Target, a MoaD/ThiS family protein from Candidatus Lokiarchaeota: MKQVAELLETGIYETFTPEKTMTVKDLLAELKLEGKYFGILVNGKKADESTKISPEDSIVILPHIAGGI

Starting design, a helical minibinder of 94 residues: SDAEVVMDFMLMIVAILEGQSTEETFKEWYNYLIKEIGKDPDGIKILNLIEELRKSGDVKKVISKLKKFKSKSKLIRVMKKQFLKILKFHLKNQ

Backbone model:
């Protein structure tokens, strides 16, 4: 919950590592972020919710930019 | 969409800062962004600042140049604002 609160407060990014092989969607559900728009990087490459990830991967989650665009 | 352009711009910056940008992935993002904002000279200028960040790694220098950067384009001003936010966040968390 700390990670989610910090993402929502700062509007900045955070790095995550999954505990086991899963999809990005699974990771978002664990973080209680499902149903929201985020930018996702997997090892520096743009990814979507269907992307498979493992504990060796580096995941960046970037919250929705300020909604005034 | 403008929101997608800004998100891809931010992701490119973050990939650079996290040491995960490759020449290939940078070129892919750069080519996408140049198509979206490259007709505006200010779009070229802000993309040049990203390339400077990638090549030099000098976050403080890029922040200084960004603070002086101005544009009449609303989209590019938003991109500048997010670029500054990300760079300042990066410096605080080192």
């Amino acid at each position: 919950m700390k990670q989610v609160a910090e993402l929502l407060e700062t509007g900045i990014y955070e790095t995550f590592t999954p505990e086991k092989t899963m999809t990005v969607k699974d990771l978002l559900a664990e973080l209680k972020l499902e149903g929201k728009y985020f930018g996702i990087l997997v090892n520096g490459k743009k990814a979507d919710e269907s992307t498979k990830i493992s504990p060796e991967d580096s995941i960046v989650i970037l919250p929705h930019i300020a909604g005034g665009i | 969409s403008d929101a997608e352009v800004v998100m891809d711009f931010m992701l490119m910056i973050v990939a650079i800062l996290e040491g995960q940008s490759t020449e290939e992935t940078f070129k892919e993002w750069y080519n996408y962004l140049i198509k979206e904002i490259g007709k505006d000279p200010d779009g070229i200028k802000i993309l040049n600042l990203i390339e400077e960040l990638r090549k030099s790694g000098d976050v403080k220098k890029v922040i200084s140049k960004l603070k002086k950067f101005k544009s009449k384009s609303k989209l590019i001003r938003v991109m500048k604002k997010q670029f500054l936010k990300i760079l300042k966040f990066h410096l605080k968390n080192q």

The site centred on target strands carrying Gly39, Leu41, Val60 and Leu62. Around them lay loops bearing Ile12 and Tyr13, Asn43 to Lys46, Ser58, and His64, Ile65 and Ile69. The binder's first helix crossed the strands, the following loop and helix 2 met the target's Asn43 to Lys46 stretch, and helix 5 reached its Ile12, Tyr13 and Ile69.

None of these binders was made or assayed, so all structures and binding effects are predictions. Each design was built from, and compared with, the best one so far, called the reference; at first this was the starting design. Substitutions always refer to the binder.

## Design 1: M7V+L17F+E18R+K85L

In the binder, Met7 lay against target Gly39 and Leu62, Glu18 packed and hydrogen-bonded with target Tyr13, and Lys85 touched target Ile12. Leu17 had no lasting contact. The combination was disfavored by the calculation. It could not be placed reliably on the target, so the loss could not be traced to any one substitution.

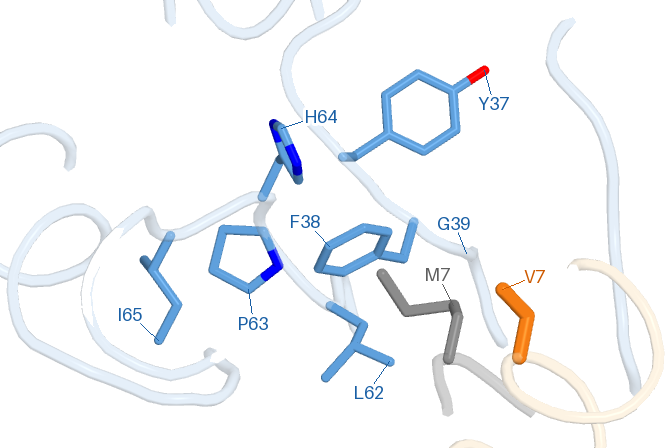
M7V beside target Gly39, Leu62 and His64, with the old side chain gray, the new one orange and target residues blue. In every panel, a dashed line is a polar contact in that particular model; the text goes by what most predictions agree on, which may be fewer bonds.

## Design 2: A15M+Q20K+W29Y+F89N

Binder Ala15 sat against target Gly44, while Gln20 touched target Asn43 and Gly44 and hydrogen-bonded to Ser58 and the Gly44 backbone. Binder Trp29 covered target Leu41 and Lys46, and Phe89 covered target Ile12 and Tyr13. The predicted effect was strongly negative, and no dependable binding geometry emerged. Crowding at position 15 or loss of hydrophobic surface at 89 may have contributed, but neither was tried alone.

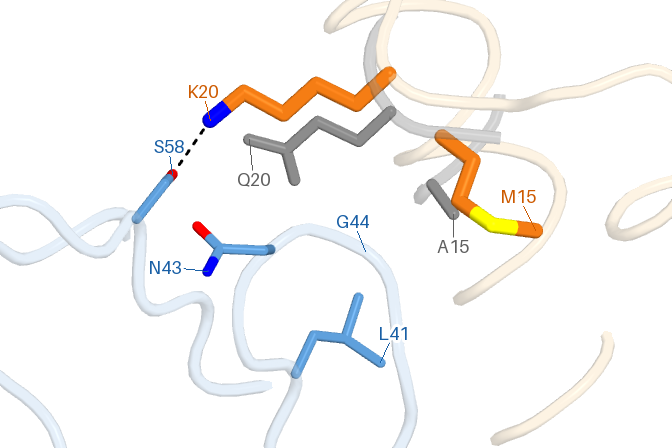
Q20K and A15M with target Leu41, Asn43, Gly44 and Ser58.

## Design 3: F89M

Phe89, in the binder's helix 5, rested on target Ile12 and Tyr13. Exchanging it for methionine was neutral in the calculation. Met89 reached the same residues, suggesting that a flexible hydrophobic chain could stand in for the ring.

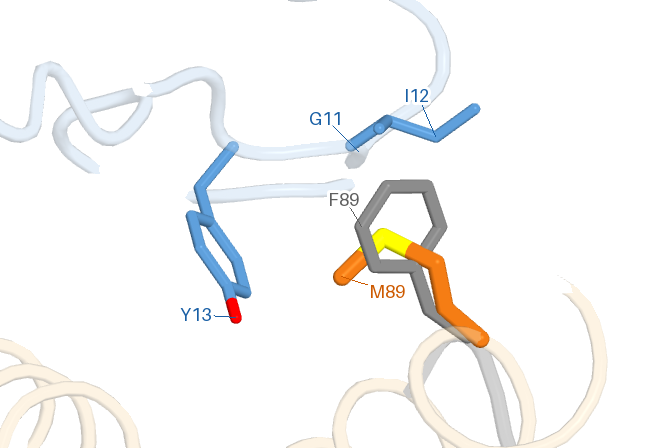
F89M with target Gly11, Ile12 and Tyr13.

## Design 4: D8E

Asp8 of the binder's first helix formed a salt bridge with target Lys46. The calculation showed no clear preference between the two acids. Glu8 kept the bridge and also packed against the lysine, so the charge pairing apparently tolerated either chain length.

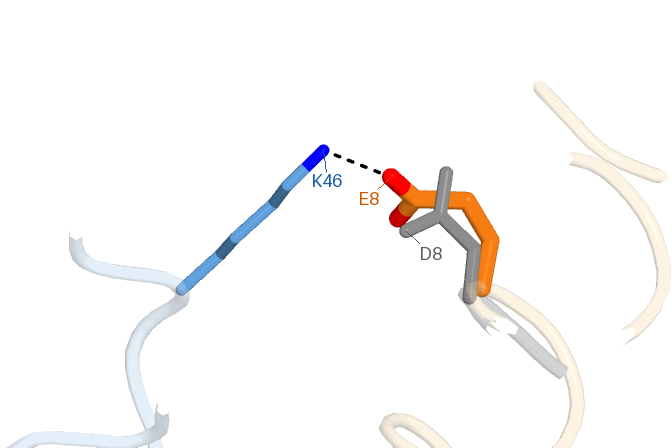
D8E beside target Lys46.

## Design 5: V78I

Binder Val78, in helix 5, touched Ile69 at the target's C-terminus. The predicted effect of isoleucine was neutral. Ile78 met the same residue, and its extra carbon found no new partner.

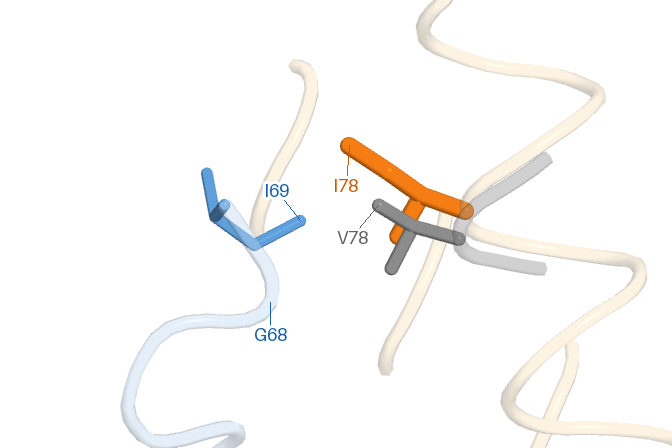
V78I with target Gly68 and Ile69.

## Design 6: A3S

Ala3, near the start of the binder's first helix, only grazed target Ile69. Serine left the prediction essentially unchanged. It brushed target His64 and Ile69, probably too lightly for the added hydroxyl to matter.

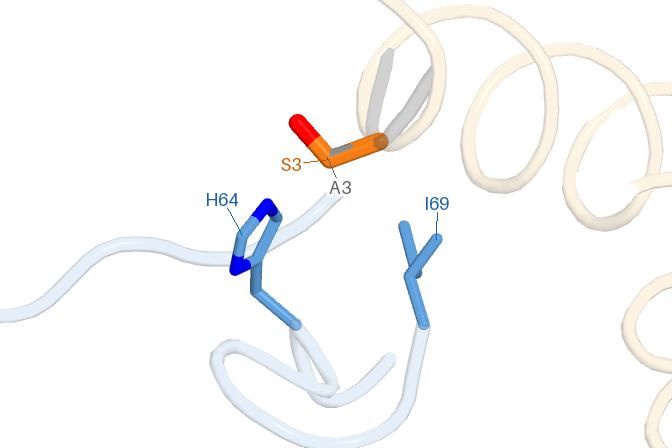
A3S near target His64 and Ile69.

## Design 7: V78K

This substitution put a charged residue where binder Val78 met target Ile69. It was neither favored nor disfavored. Lys78 still leaned on that isoleucine, presumably through its hydrocarbon stem. Together with V78I, this suggested a permissive position.

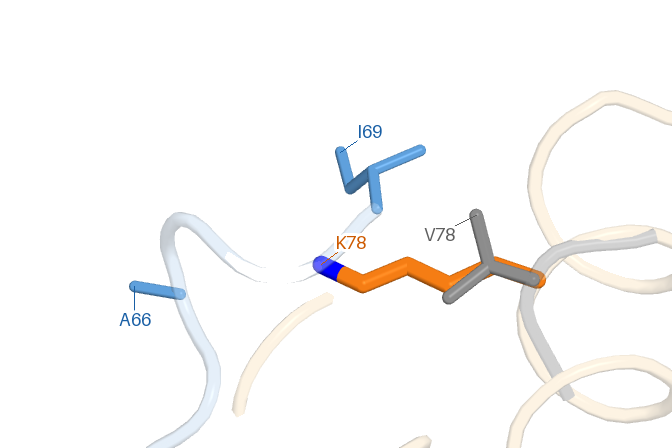
V78K with target Ala66 and Ile69.

## Design 8: E4T

Glu4, in the binder's first helix, made no persistent contact with the target. Threonine had no appreciable predicted effect. It found no partner either, as might be expected of a position outside the packed interface.

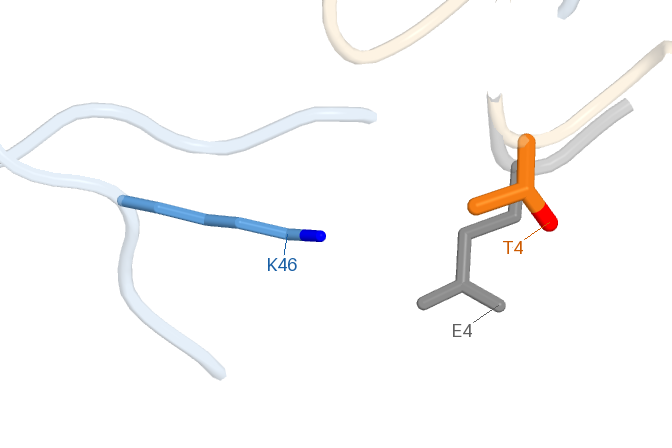
E4T shown with target Lys46.

## Design 9: M10W+E18V+Q20N+F89W

Binder Met10 lay on target Leu62 and Ile65. Of the other binder residues, Glu18 engaged target Tyr13, Gln20 target Asn43, Gly44 and Ser58, and Phe89 target Ile12 and Tyr13. The net predicted effect was neutral.

Trp10 added contact with target His64, and Trp89 added packing and a backbone hydrogen bond with target Thr10. Val18 gave up the hydrogen bond to target Tyr13, and Asn20 the one to target Ser58. Elsewhere, binder Ser21 picked up target Gly44, while binder Val14 left target Val60. Gains and losses may have cancelled.

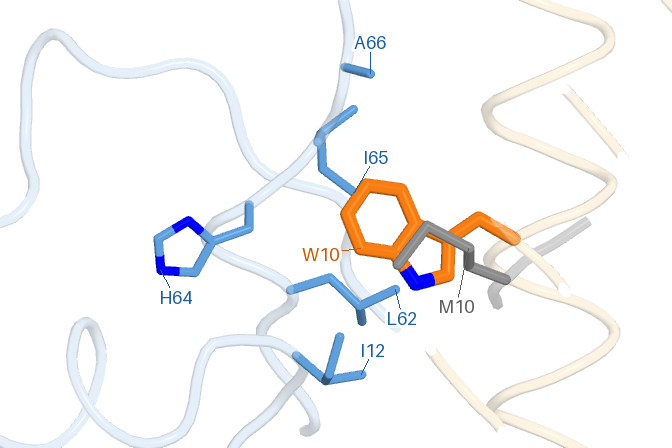
M10W among target Ile12, Leu62, His64 and Ile65.

## Design 10: M7F+E18K+Q20R+F89N

Binder Met7 covered target Gly39 and Leu62, and Phe89 covered target Ile12 and Tyr13. Between them, binder Glu18 and Gln20 hydrogen-bonded to target Tyr13, Gly44 and Ser58. The calculation strongly disfavored this set and left the binder's placement uncertain. Design 2 had also combined Asn89 with a positive charge at position 20, which cast suspicion on both features without isolating either.

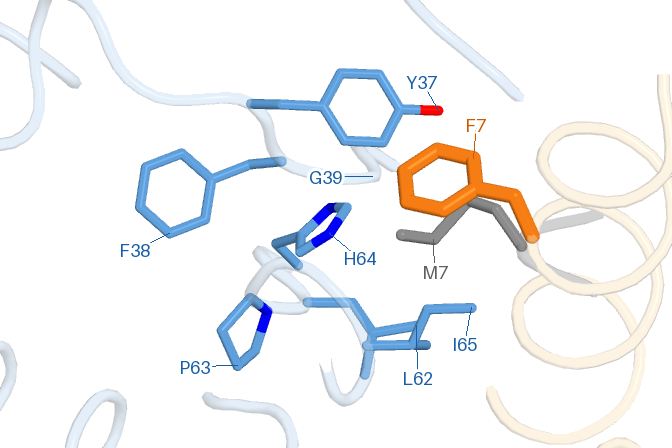
M7F, laid onto the earlier design's pose, with target Gly39, Leu62 and His64.

## Design 11: E4R

This substitution reversed the charge of binder Glu4, which had no regular partner on the target. The prediction stayed about level. Arg4 came close to the likewise positive target Lys46, but any repulsion seemed small, perhaps because solvent screened it.

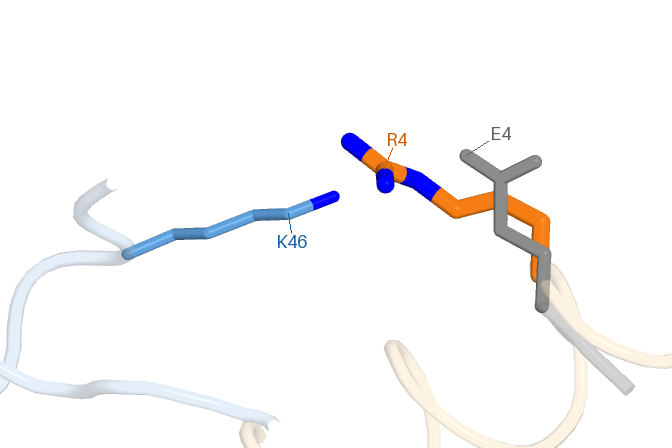
E4R beside target Lys46.

## Design 12: E18K+Q20N+I50L+R54Y

Binder Glu18 hydrogen-bonded to target Tyr13, and Gln20 to target Gly44 and Ser58. Ile50 and Arg54, in the binder's helix 3, had no stable target contacts. The predicted effect was negative.

Lys18 stayed against target Tyr13 but hydrogen-bonded to Thr15 instead. Asn20 touched target Asn43 and Gly44 without glutamine's hydrogen bonds, and the new helix 3 residues remained unengaged. The altered polar contacts were a possible cause, although the substitutions were not separated.

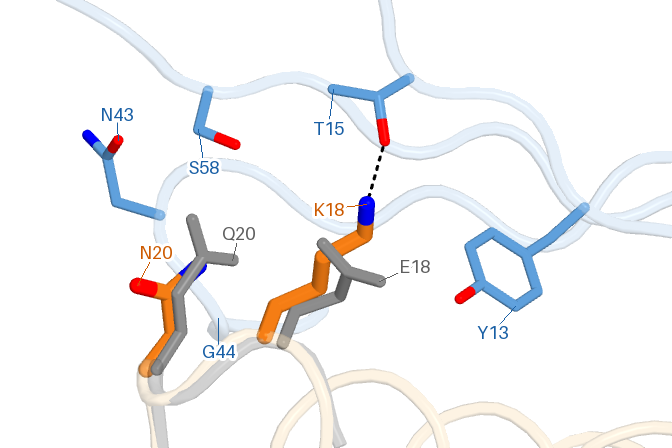
Q20N and E18K with target Tyr13, Thr15, Asn43, Gly44 and Ser58.

## Design 13: M7L

Binder Met7 extended from helix 1 onto target Gly39 and Leu62. Leucine came out about even in the calculation. It kept the contact with target Gly39 and exchanged Leu62 for His64, apparently offering comparable hydrophobic cover.

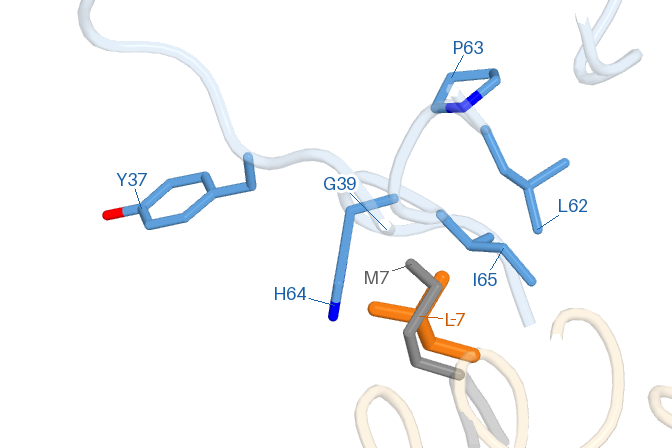
M7L with target Gly39, Leu62 and His64.

## Design 14: M10R

Met10, a turn further along the same binder helix, packed against target Leu62 and Ile65. Arginine was favored by the calculation, and this design became the reference.

Arg10 preserved that packing and added a hydrogen bond to the backbone of target Pro63. The likely advantage was arginine's dual character: its long stem can lie along hydrophobic side chains much as methionine does, while its guanidinium tip donates to a backbone carbonyl.

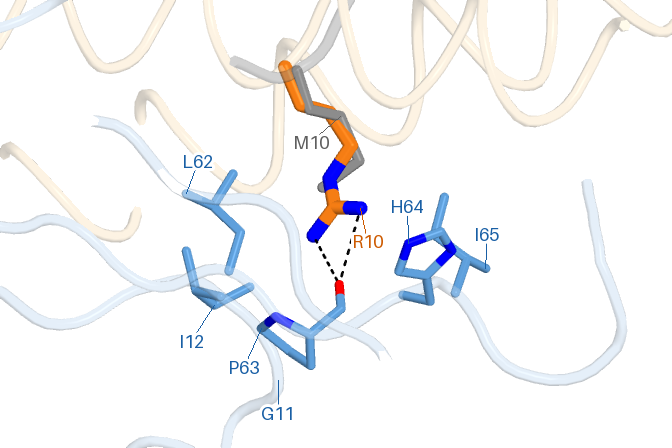
M10R with target Leu62, Pro63, His64 and Ile65.

## Design 15: T25S

Thr25, in the binder's helix 2, touched target Lys45. Removing its methyl group made little predicted difference. Ser25 no longer held a steady contact, which implied that this one had contributed little.

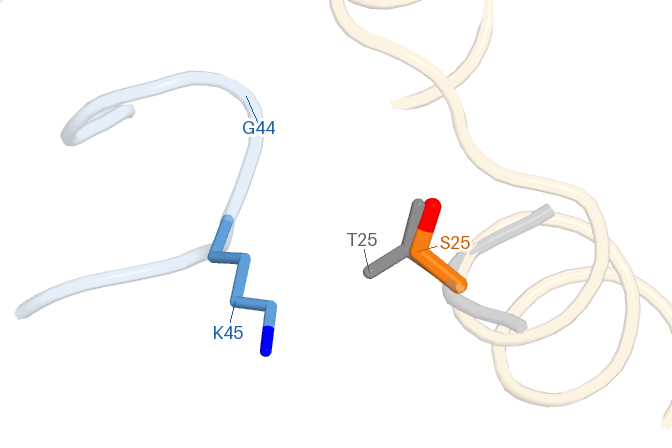
T25S near target Gly44 and Lys45.

## Design 16: L11I

Leu11 of the binder's first helix sat among target Gly39, Leu41, Lys46 and Leu62. Its isomer had a large negative predicted effect. Ile11 still reached target Lys46 and Leu62 but lost Gly39 and Leu41. Isoleucine branches closer to the backbone than leucine, and probably could not fill this central spot despite having the same size and similar hydrophobicity.

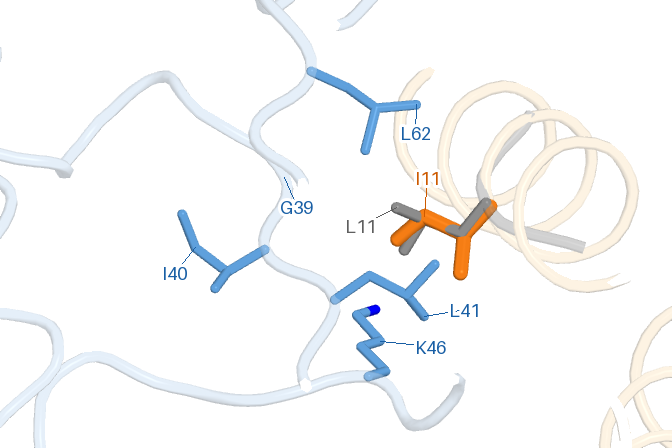
L11I among target Gly39, Leu41, Lys46 and Leu62.

## Design 17: W29F

Binder Trp29, in helix 2, lay against target Leu41 and Lys46. The predicted effect was positive, and Phe29 joined Arg10 in the reference. The smaller ring kept the same partners, while binder Asp8 now packed against target Lys46 as well as pairing with its charge. Phenylalanine may have allowed a closer fit around that lysine.

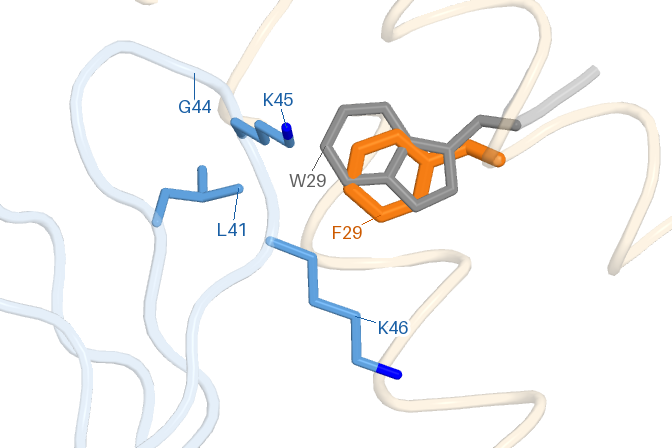
W29F with target Leu41, Lys45 and Lys46.

## Design 18: A3S+Q20L+F26Y+K27Q

In the reference, binder Ala3 skimmed target Ile69, and the binder's loop residue Gln20 touched target Asn43 and hydrogen-bonded to Ser58 and the Gly44 backbone. Phe26 and Lys27, in binder helix 2, had no sustained target contact. The calculation favored the combination, and all four substitutions were carried forward.

Leu20 packed against target Ser58 without glutamine's hydrogen bonds. Binder Ser3 remained marginal, and Tyr26 and Gln27 found no target partners. Nearby packing shifted: binder Met7 traded target Tyr37 for His64, binder Thr25 replaced Ala15 against target Gly44, and binder Leu11 lost target Gly39. These contacts did not clearly explain the gain. A3S had been neutral alone, but no single substitution could be credited.

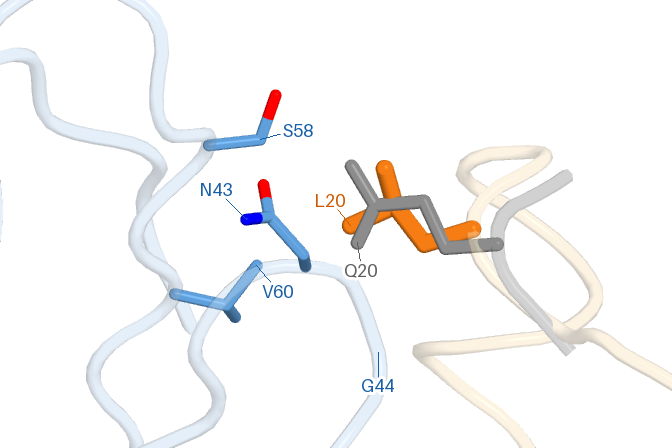
Q20L with target Asn43, Gly44, Ser58 and Val60.

## Design 19: M7Q

Binder Met7 now rested on target Gly39, Leu62 and His64. Glutamine was disfavored by the calculation, and methionine was retained.

Gln7 kept target His64 and hydrogen-bonded to the Leu62 backbone, but no longer packed against Gly39 or Leu62. Binder Asp2 and Val14 lost target Ile69 and Leu41, respectively, and binder Phe89 shifted from target Thr10 to Gly11. Since leucine had been tolerated here, a hydrogen bond seemed a poor exchange for nonpolar cover over the target's Gly39.

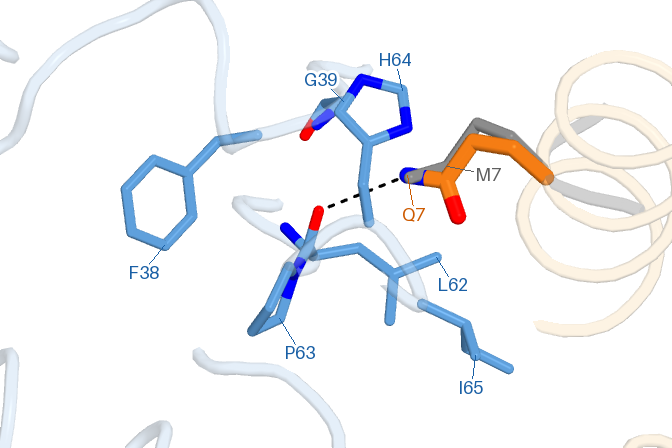
M7Q with target Gly39, Leu62 and His64.

## The resulting binder

The best design overall was design 18, which carried A3S+M10R+Q20L+F26Y+K27Q+W29F relative to the start. The calculation strongly favored it over the starting design, and its interface was modelled with confidence.

Final sequence: SDSEVVMDFRLMIVAILEGLSTEETYQEFYNYLIKEIGKDPDGIKILNLIEELRKSGDVKKVISKLKKFKSKSKLIRVMKKQFLKILKFHLKNQ

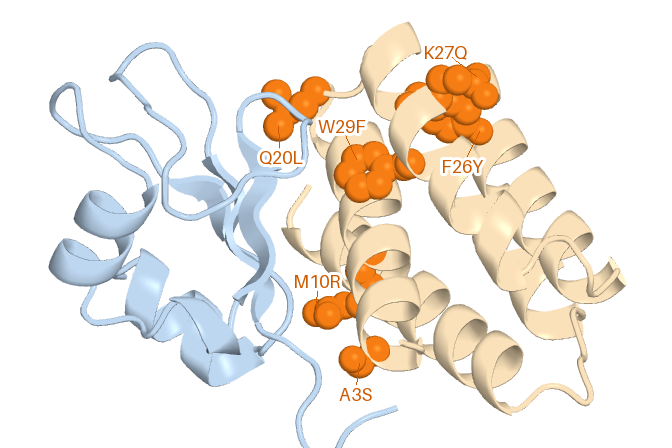
The whole final complex, with the target pale blue, the binder pale orange and side chains that differ from the start as orange spheres.

## What the target wants

The predictions favored a helix laying well-shaped nonpolar side chains across target Gly39, Leu41 and Leu62. Binder Met7, Leu11 and Val14 formed this centre, although Val14 was never varied. Position 11 strongly preferred leucine to isoleucine, and position 7 accepted methionine or leucine. At position 10 the preference was for arginine, which combined packing with a hydrogen bond to the target's Pro63 backbone.

Around target Lys46, the calculation favored phenylalanine over tryptophan at binder position 29 and accepted either acid at 8. Target Ile12 and Tyr13 were served about equally by phenylalanine or methionine at binder position 89, with binder Glu18 hydrogen-bonding to the tyrosine. Leucine at binder position 20 was supported only as part of a group, and positions 3, 4, 25 and 78 were indifferent to the single substitutions tried.

The predictions argued most directly against isoleucine at binder position 11 and glutamine at 7. With less certainty, because they appeared only in combinations, they also argued against a positive charge at 18 or 20 and asparagine at 89.